The target was an 8-oxo-dGTP diphosphatase from Rhodobacterales: MGFDGAKLALYLGDQLAVILRDDRPGLLFPGHWDLPGGGREGDETPLACALRECQEELGIAVPEEAVIWRAPFDEAGRTKWFFVARLPETATEQIVFGDEGQRWTLMAEDEFLNHPDAVPAFQDRLKVYLEGGSGEAEP

The starting binder was a nanobody (VHH): QLQLVESGGGLVQAGGSLRLSCTASGSTYVMGWFRQGPGKEREFVASIRTTNGNTYYVDSVKGRFTISRDNAKNTLYLQMNSLKSEDTAVYYCAAGQYSDDAEFEHWGKGTRVTVSS

In silico complex, binder last:
Amino acid sequence: MGFDGAKLALYLGDQLAVILRDDRPGLLFPGHWDLPGGGREGDETPLACALRECQEELGIAVPEEAVIWRAPFDEAGRTKWFFVARLPETATEQIVFGDEGQRWTLMAEDEFLNHPDAVPAFQDRLKVYLEGGSGEAEP
Amino acid sequence: QLQLVESGGGLVQAGGSLRLSCTASGSTYVMGWFRQGPGKEREFVASIRTTNGNTYYVDSVKGRFTISRDNAKNTLYLQMNSLKSEDTAVYYCAAGQYSDDAEFEHWGKGTRVTVSS
Repeated sequence: MGFDGAKLALYLGDQLAVILRDDRPGLLFPGHWDLPGGGREGDETPLACALRECQEELGIAVPEEAVIWRAPFDEAGRTKWFFVARLPETATEQIVFGDEGQRWTLMAEDEFLNHPDAVPAFQDRLKVYLEGGSGEAEP
Repeated sequence: QLQLVESGGGLVQAGGSLRLSCTASGSTYVMGWFRQGPGKEREFVASIRTTNGNTYYVDSVKGRFTISRDNAKNTLYLQMNSLKSEDTAVYYCAAGQYSDDAEFEHWGKGTRVTVSS
């Protein structure tokens, strides 16, 4: 199945794990709050992509059963997956921030959704999850 | 593949003005200008998010350069005023095509700007 990348909205308890993008001039969204994720490598599945990127960027191995929602987003023939996962607040102790970005933090859900400096596409996609709340997109 | 074609470069005296143009062959989400001076690394100049018009500038050009876009012509502009010799560079148009792009992945061939004293 074709896809170009994956993102993960990771809840640790009631808060999202978010990454502050580098503030270098020349990035599309310098200094914006982003979610873990990235581009496809090899022939991995969308879920494997999201979890690999999360481990690289935040040092945490999120089990597949923690994923509670998934959906593809197609834009002009390019497909990227968006996953939502939930772990207990104590999983915060597993975070080891990688080299990508300035820092990470826990951010309240409504703070991320309304943040003027969060990447807008990921605010929109999280809203899709929240507005469909009890529904799941099947793999 | 998205194509970006720059124009408007040339020779101009210090203190003068020049307007660069870049026409895109398809839809874009963010467009911007970068430049590379002699013996220097390529540096960001300015960008514009095509959906809401938000702009970003490197500090060295704030107040002198204005980025804008004509949606009907799918054309990006860079108005450069009060030009200085240190603005001498090849100027590159760049674009991100998708709402979830994090980096500029499409680049033009560049247009040369030379500022003489």

The site on the target combined a loop bearing hydrophobic Leu27, Leu28 and Phe29, a helical stretch from Pro120 to Asp124, and a charged patch including Glu75, Arg78 and Lys80. Residues are numbered sequentially along each chain, without an antibody numbering scheme. All structures and outcomes here were predicted, and none rests on a measurement.

## Round 1: D100Q

D100Q, in the binder's CDR3 loop, was predicted to weaken binding. Asp100 had formed salt bridges with target Lys80 and Arg125, which neutral glutamine cannot make, and the variant could not be placed reliably on the target. The starting sequence remained the working design.

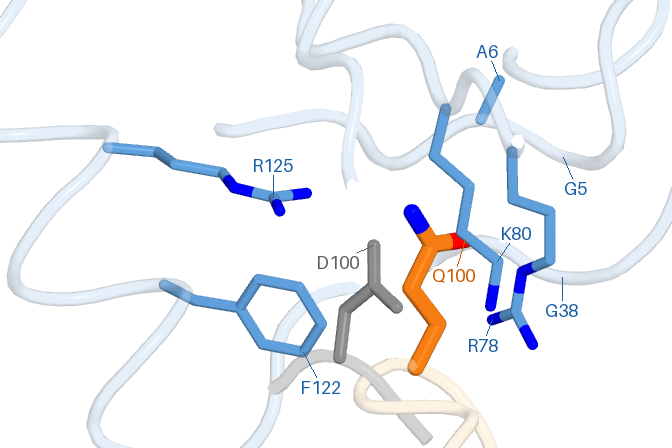
D100Q is overlaid on the earlier pose, with the old side chain gray, the new one orange, and target residues including Lys80, Phe122 and Arg125 blue. Dashes in these pictures mark polar contacts in a single prediction; a bond that most other predictions lack is treated as absent in the text.

## Round 2: Y98L/S99R

The CDR3 pair Y98L/S99R gave a predicted loss and was dropped. Tyr98 had rested against target Glu75, Ala76 and Arg78, while Ser99 hydrogen-bonded to Glu75. No dependable model of the new complex emerged, and neither substitution could be blamed alone.

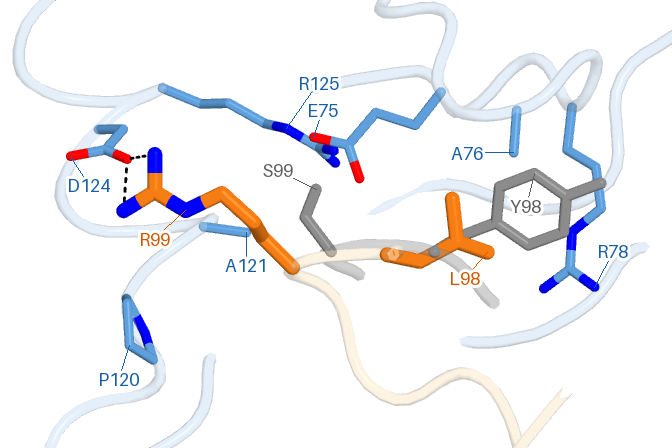
Y98L/S99R is shown with target Glu75, Ala76, Arg78 and Asp124.

## Round 3: R49L

With R49L, in CDR2, predicted binding was improved. Arg49 had touched target Pro120, whereas leucine met target Phe29, plausibly a better match of two nonpolar surfaces. The whole binder shifted: its Tyr29, Val30 and Gln97 gained contacts with target Ala121, Phe29 and Ala76, respectively, while its Phe34 and Asp100 lost some packing. Leu49 entered the working design.

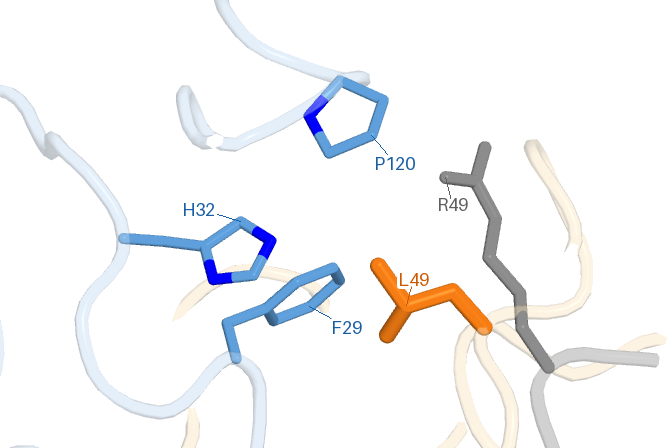
R49L is shown with target Phe29, His32 and Pro120.

## Round 4: Y56G

Y56G, at the edge of CDR2, caused a large predicted loss. Tyr56 had lain against target Pro30 and hydrogen-bonded to target His32. Glycine has no side chain for either job, which probably explains why no convincing complex was modelled. Tyr56 stayed.

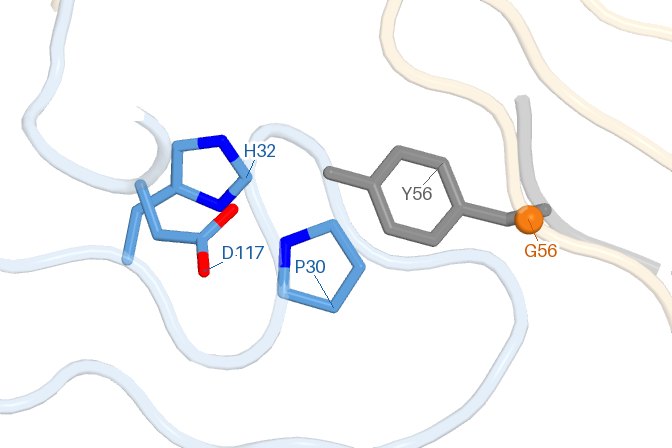
Y56G is shown with target Pro30, His32 and Asp117.

## Round 5: L49M/Q97Y

The L49M/Q97Y variant was predicted to bind worse and was set aside. Met49 reached beyond target Phe29 to Pro30 and His32, and Tyr97, in CDR3, touched target Glu75 as well as Ala76. However, binder Tyr98 lost its hydrogen bond to target Arg78, and binder Ser99 its backbone bond to Glu75. The extra packing may have failed to repay those losses, though the two substitutions were not separated.

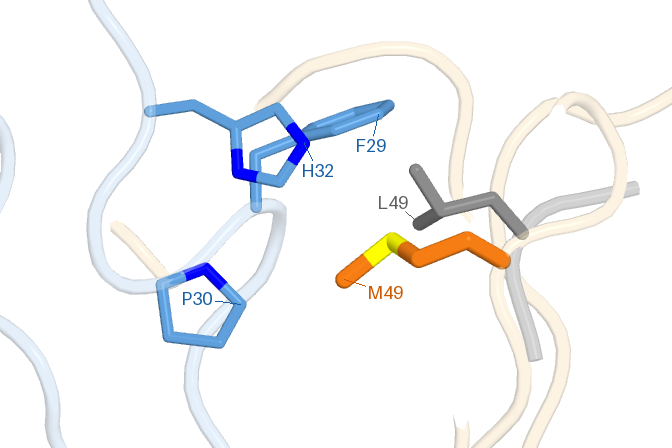
L49M is shown with target Phe29, Pro30 and His32.

## Round 6: Y29V

Y29V, in CDR1, was predicted to strengthen binding greatly and was carried forward. Binder Tyr29 had contacted target Phe29, Glu75 and Ala121, of which valine kept only Phe29. The contacts alone do not explain the gain. One possibility is that the ring crowded the region around target Glu75 and Ala121, close to where CDR3 docked.

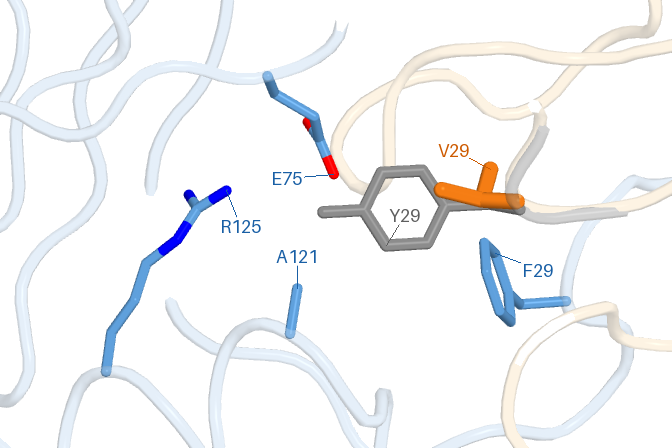
Y29V is shown with target Phe29, Glu75 and Ala121.

## Round 7: D101Y

D101Y left predicted binding essentially unchanged. This CDR3 position kept its backbone hydrogen bond to target Arg21, and tyrosine added hydrogen bonds to target Asp4 and Arg78. Binder Asp100 now lay near the similarly charged Asp4, perhaps offsetting them. The working design kept Asp101.

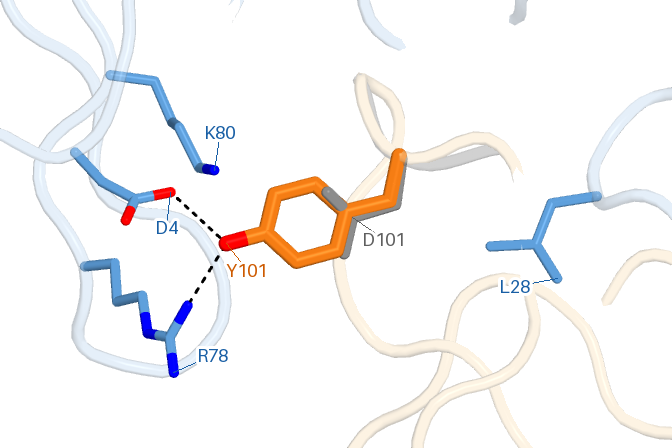
D101Y is shown with target Asp4, Leu28, Arg78 and Lys80.

## Round 8: S99D

S99D sharply reduced predicted binding and was rejected. Ser99 had made backbone hydrogen bonds to target Arg21 and Glu75, plus a side-chain bond to Glu75. Aspartate lost these and sat against target Phe29, Ala121 and Phe122. A carboxylate cannot replace serine's hydroxyl as a donor, and its charge probably suited this nonpolar setting poorly.

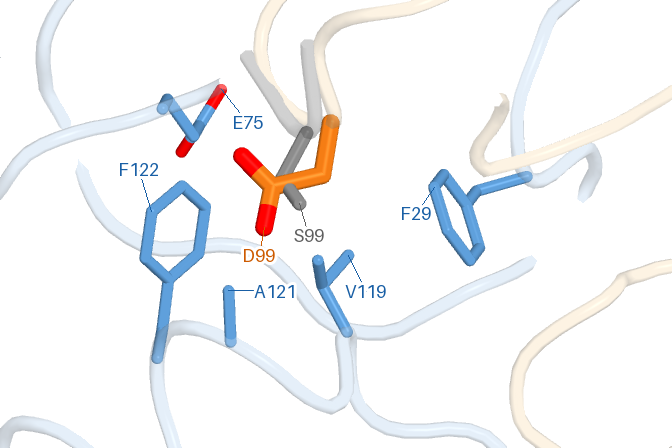
S99D is shown with target Phe29, Glu75, Ala121 and Phe122.

## Round 9: D100Q

When D100Q was tried on the current working design, predicted binding was about unchanged, and Asp100 stayed. Glutamine still touched target Lys80, giving up the salt bridge but also removing a negative charge near target Glu75. Binder Tyr98 lost its hydrogen bond to target Arg78. These effects may have cancelled. In round 1, Asp100 had also bridged to target Arg125, so there was probably more to lose.

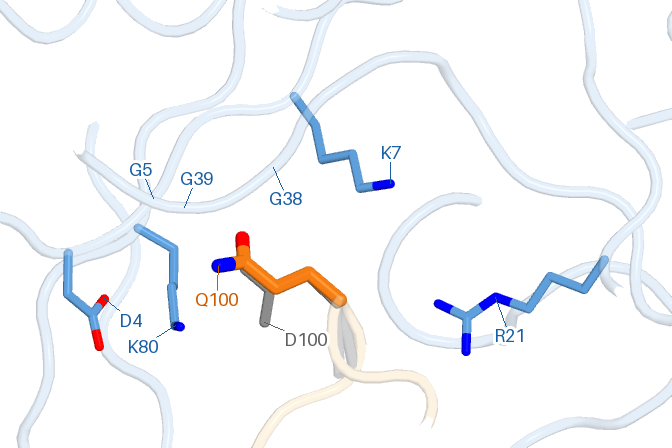
D100Q is shown with target Lys7, Arg21, Gly38 and Lys80.

## Round 10: V29F

V29F was expected to hurt binding severely, so valine remained. The new ring touched target Phe29 and Ala121, while hydrogen bonds from binder Tyr98 to target Arg78 and from binder Ser99 to target Arg21 disappeared. Both aromatic residues tried here fared far worse than valine, suggesting that bulk, more than tyrosine's hydroxyl, was the difficulty.

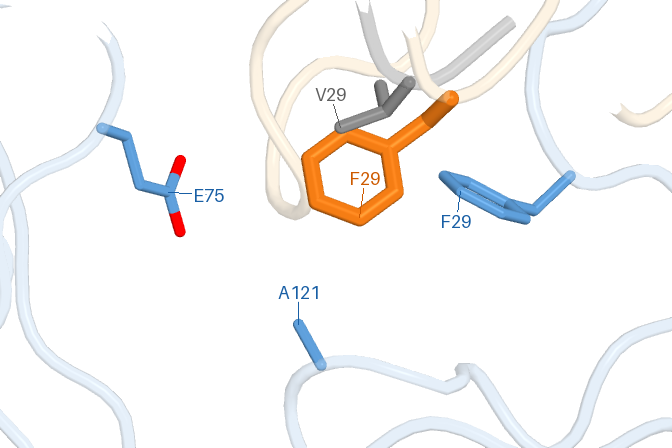
Binder substitution V29F is shown with target Phe29, Glu75 and Ala121.

## Round 11: L49I/T51R

L49I/T51R, in CDR2, brought a predicted gain, and both substitutions joined the working design. Ile49 held on to target Phe29 and added His32. Thr51 had only grazed target Pro120, whereas the longer arginine lay against it and formed a salt bridge with target Asp124. Either the packing or the charge pairing could have helped, and their shares are unknown.

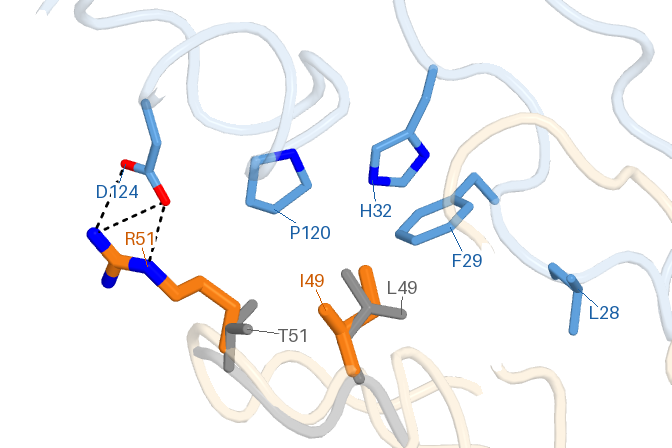
L49I/T51R is shown with target Phe29, His32, Pro120 and Asp124.

## Round 12: F104Y

F104Y, late in CDR3, made no appreciable difference to predicted binding. Either ring covered target Gly26 and Leu28, and the added hydroxyl found no new partner on the target. Phe104 was retained.

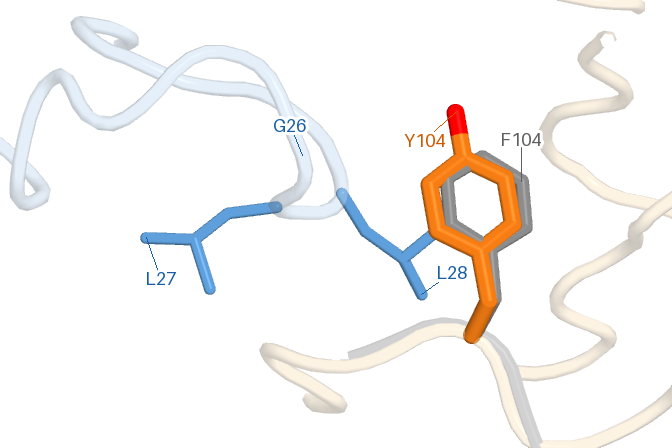
F104Y is shown with target Gly26, Leu27 and Leu28.

## Round 13: S99N

The S99N variant was predicted to bind about as well as the working design and was not adopted. Asparagine preserved the hydrogen bonds to target Arg21 and Glu75 and added packing against Glu75 and Ala121. Because it resembles aspartate in size but is a neutral donor, the loss in round 8 probably reflected chemistry more than bulk.

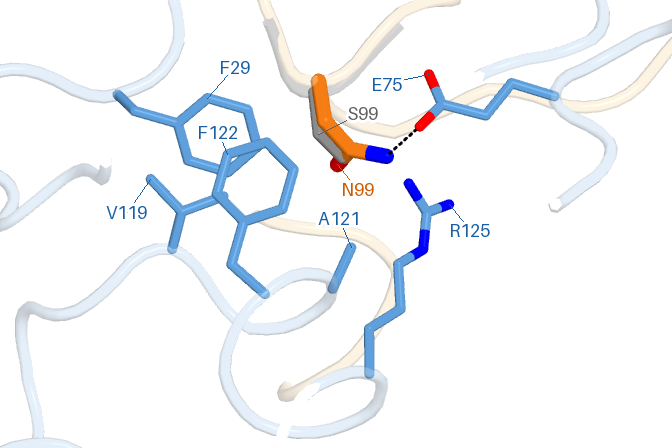
S99N is shown with target Glu75, Ala121 and Phe122.

## Round 14: Y98I/S99E

Y98I/S99E produced a large predicted loss and was discarded. Ile98 still touched target Glu75 and Arg78, but lacked tyrosine's hydrogen bonds to Arg78 and the Ala76 backbone, and its contact with Lys80. Glu99 kept its backbone bonds but exchanged the side-chain bond to target Glu75 for one to the target's Ala121 backbone. Removing the ring and adding an acid may both have contributed.

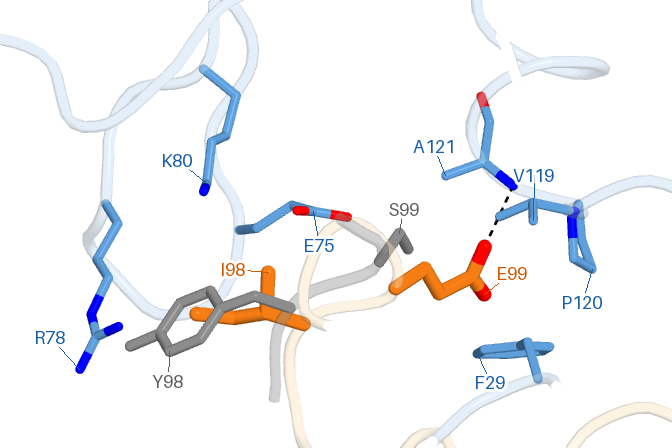
Y98I/S99E is shown with target Glu75, Arg78, Lys80 and Ala121.

## Round 15: V30I/F104N

Predicted binding was greatly reduced by V30I/F104N, and neither substitution was kept. In CDR1, Ile30 contacted target Leu27 and Phe29, where valine had met Leu28 and Phe29. Asn104 made no lasting contact in place of phenylalanine's packing against target Gly26 and Leu28. Backbone hydrogen bonds from binder Ser99 and Asp101 to target Arg21, and from binder Ala102 to target Leu28, also vanished. Losing the ring plausibly loosened CDR3, but Ile30 may share responsibility.

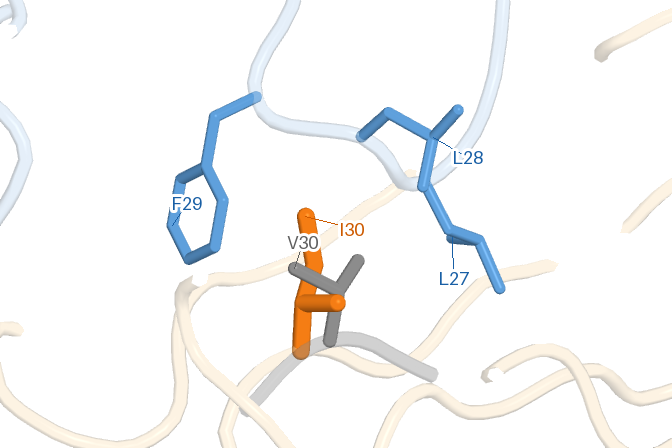
V30I is shown with target Leu27, Leu28 and Phe29.

## Round 16: A102M

A102M, in CDR3, was predicted to be roughly neutral, and alanine stayed. Methionine added contact with target Arg21 and preserved the main-chain hydrogen bond to target Leu28. That bond needs no particular side chain, which may explain the tolerance.

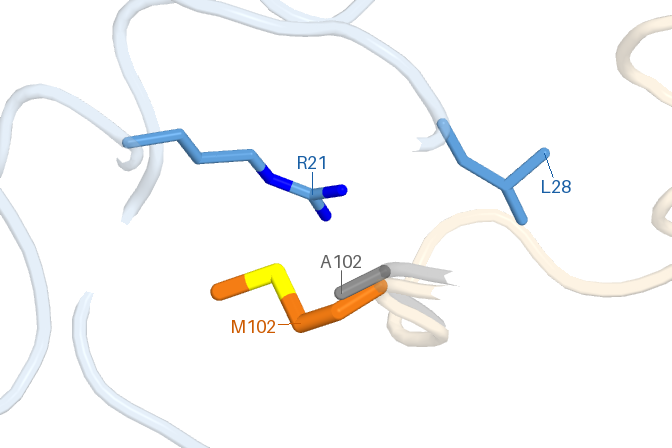
A102M is shown with target Arg21 and Leu28.

## Round 17: S99D

S99D, now alongside binder Ile49 and Arg51, was again predicted to weaken binding greatly and was rejected. This time the backbone bonds to target Arg21 and Glu75 survived, but serine's side-chain bond gave way to a carboxylate close to Glu75, amid target Phe29, Val119, Ala121 and Phe122. Binder Tyr98 also lost contact with target Lys80. Repulsion and the burial of a charge are likely causes.

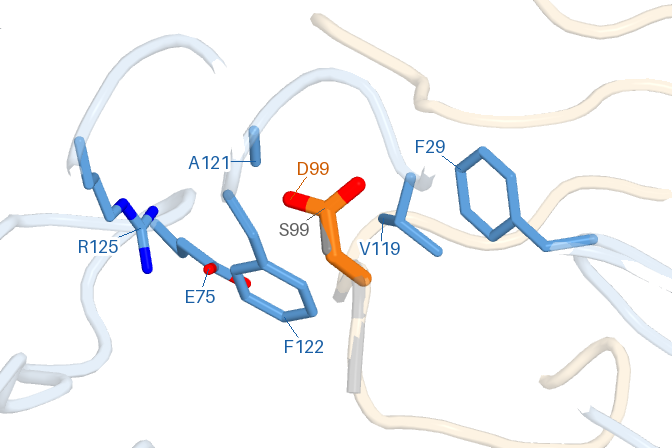
S99D is shown with target Phe29, Glu75, Val119, Ala121 and Phe122.

## What the target wants from a binder

The best design carried Y29V/R49I/T51R and was predicted to bind far better than the start: QLQLVESGGGLVQAGGSLRLSCTASGSTVVMGWFRQGPGKEREFVASIITRNGNTYYVDSVKGRFTISRDNAKNTLYLQMNSLKSEDTAVYYCAAGQYSDDAEFEHWGKGTRVTVSS

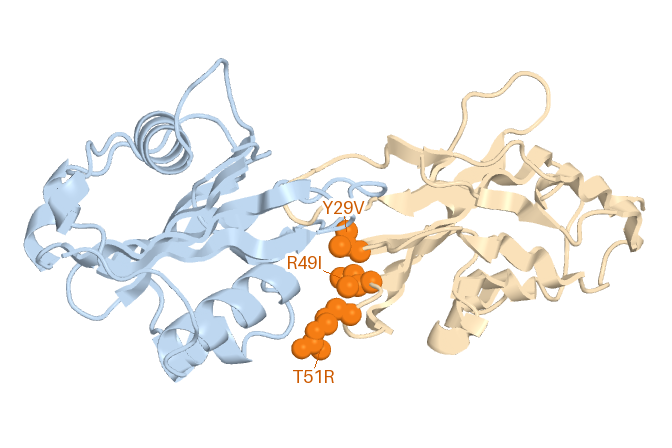
The final complex is shown with the target pale blue, the binder pale orange, and side chains that differ from the start as orange spheres.

The predictions favored aliphatic side chains around target Phe29: valine at binder positions 29 and 30, and leucine or isoleucine at 49. Binder Phe34, Phe44 and Phe104 covered the neighboring target loop, with tyrosine equally acceptable at 104, and binder Tyr56 was strongly preferred to glycine. Arginine at binder position 51, favored together with Ile49, paired with target Asp124.

In CDR3, the models favored Tyr98 across the target's charged patch and a small, neutral donor at 99, serine or asparagine, facing target Glu75. Binder positions 101 and 102 bonded through their backbones and tolerated the larger side chains tried, while the value of Asp100 depended on its surroundings.

The predictions argued against an aromatic residue at binder position 29, arginine at 49 and a negative charge at 99. They also disfavored the paired substitutions that removed the ring at 98 or 104, and added bulk that came at the cost of CDR3's hydrogen bonds.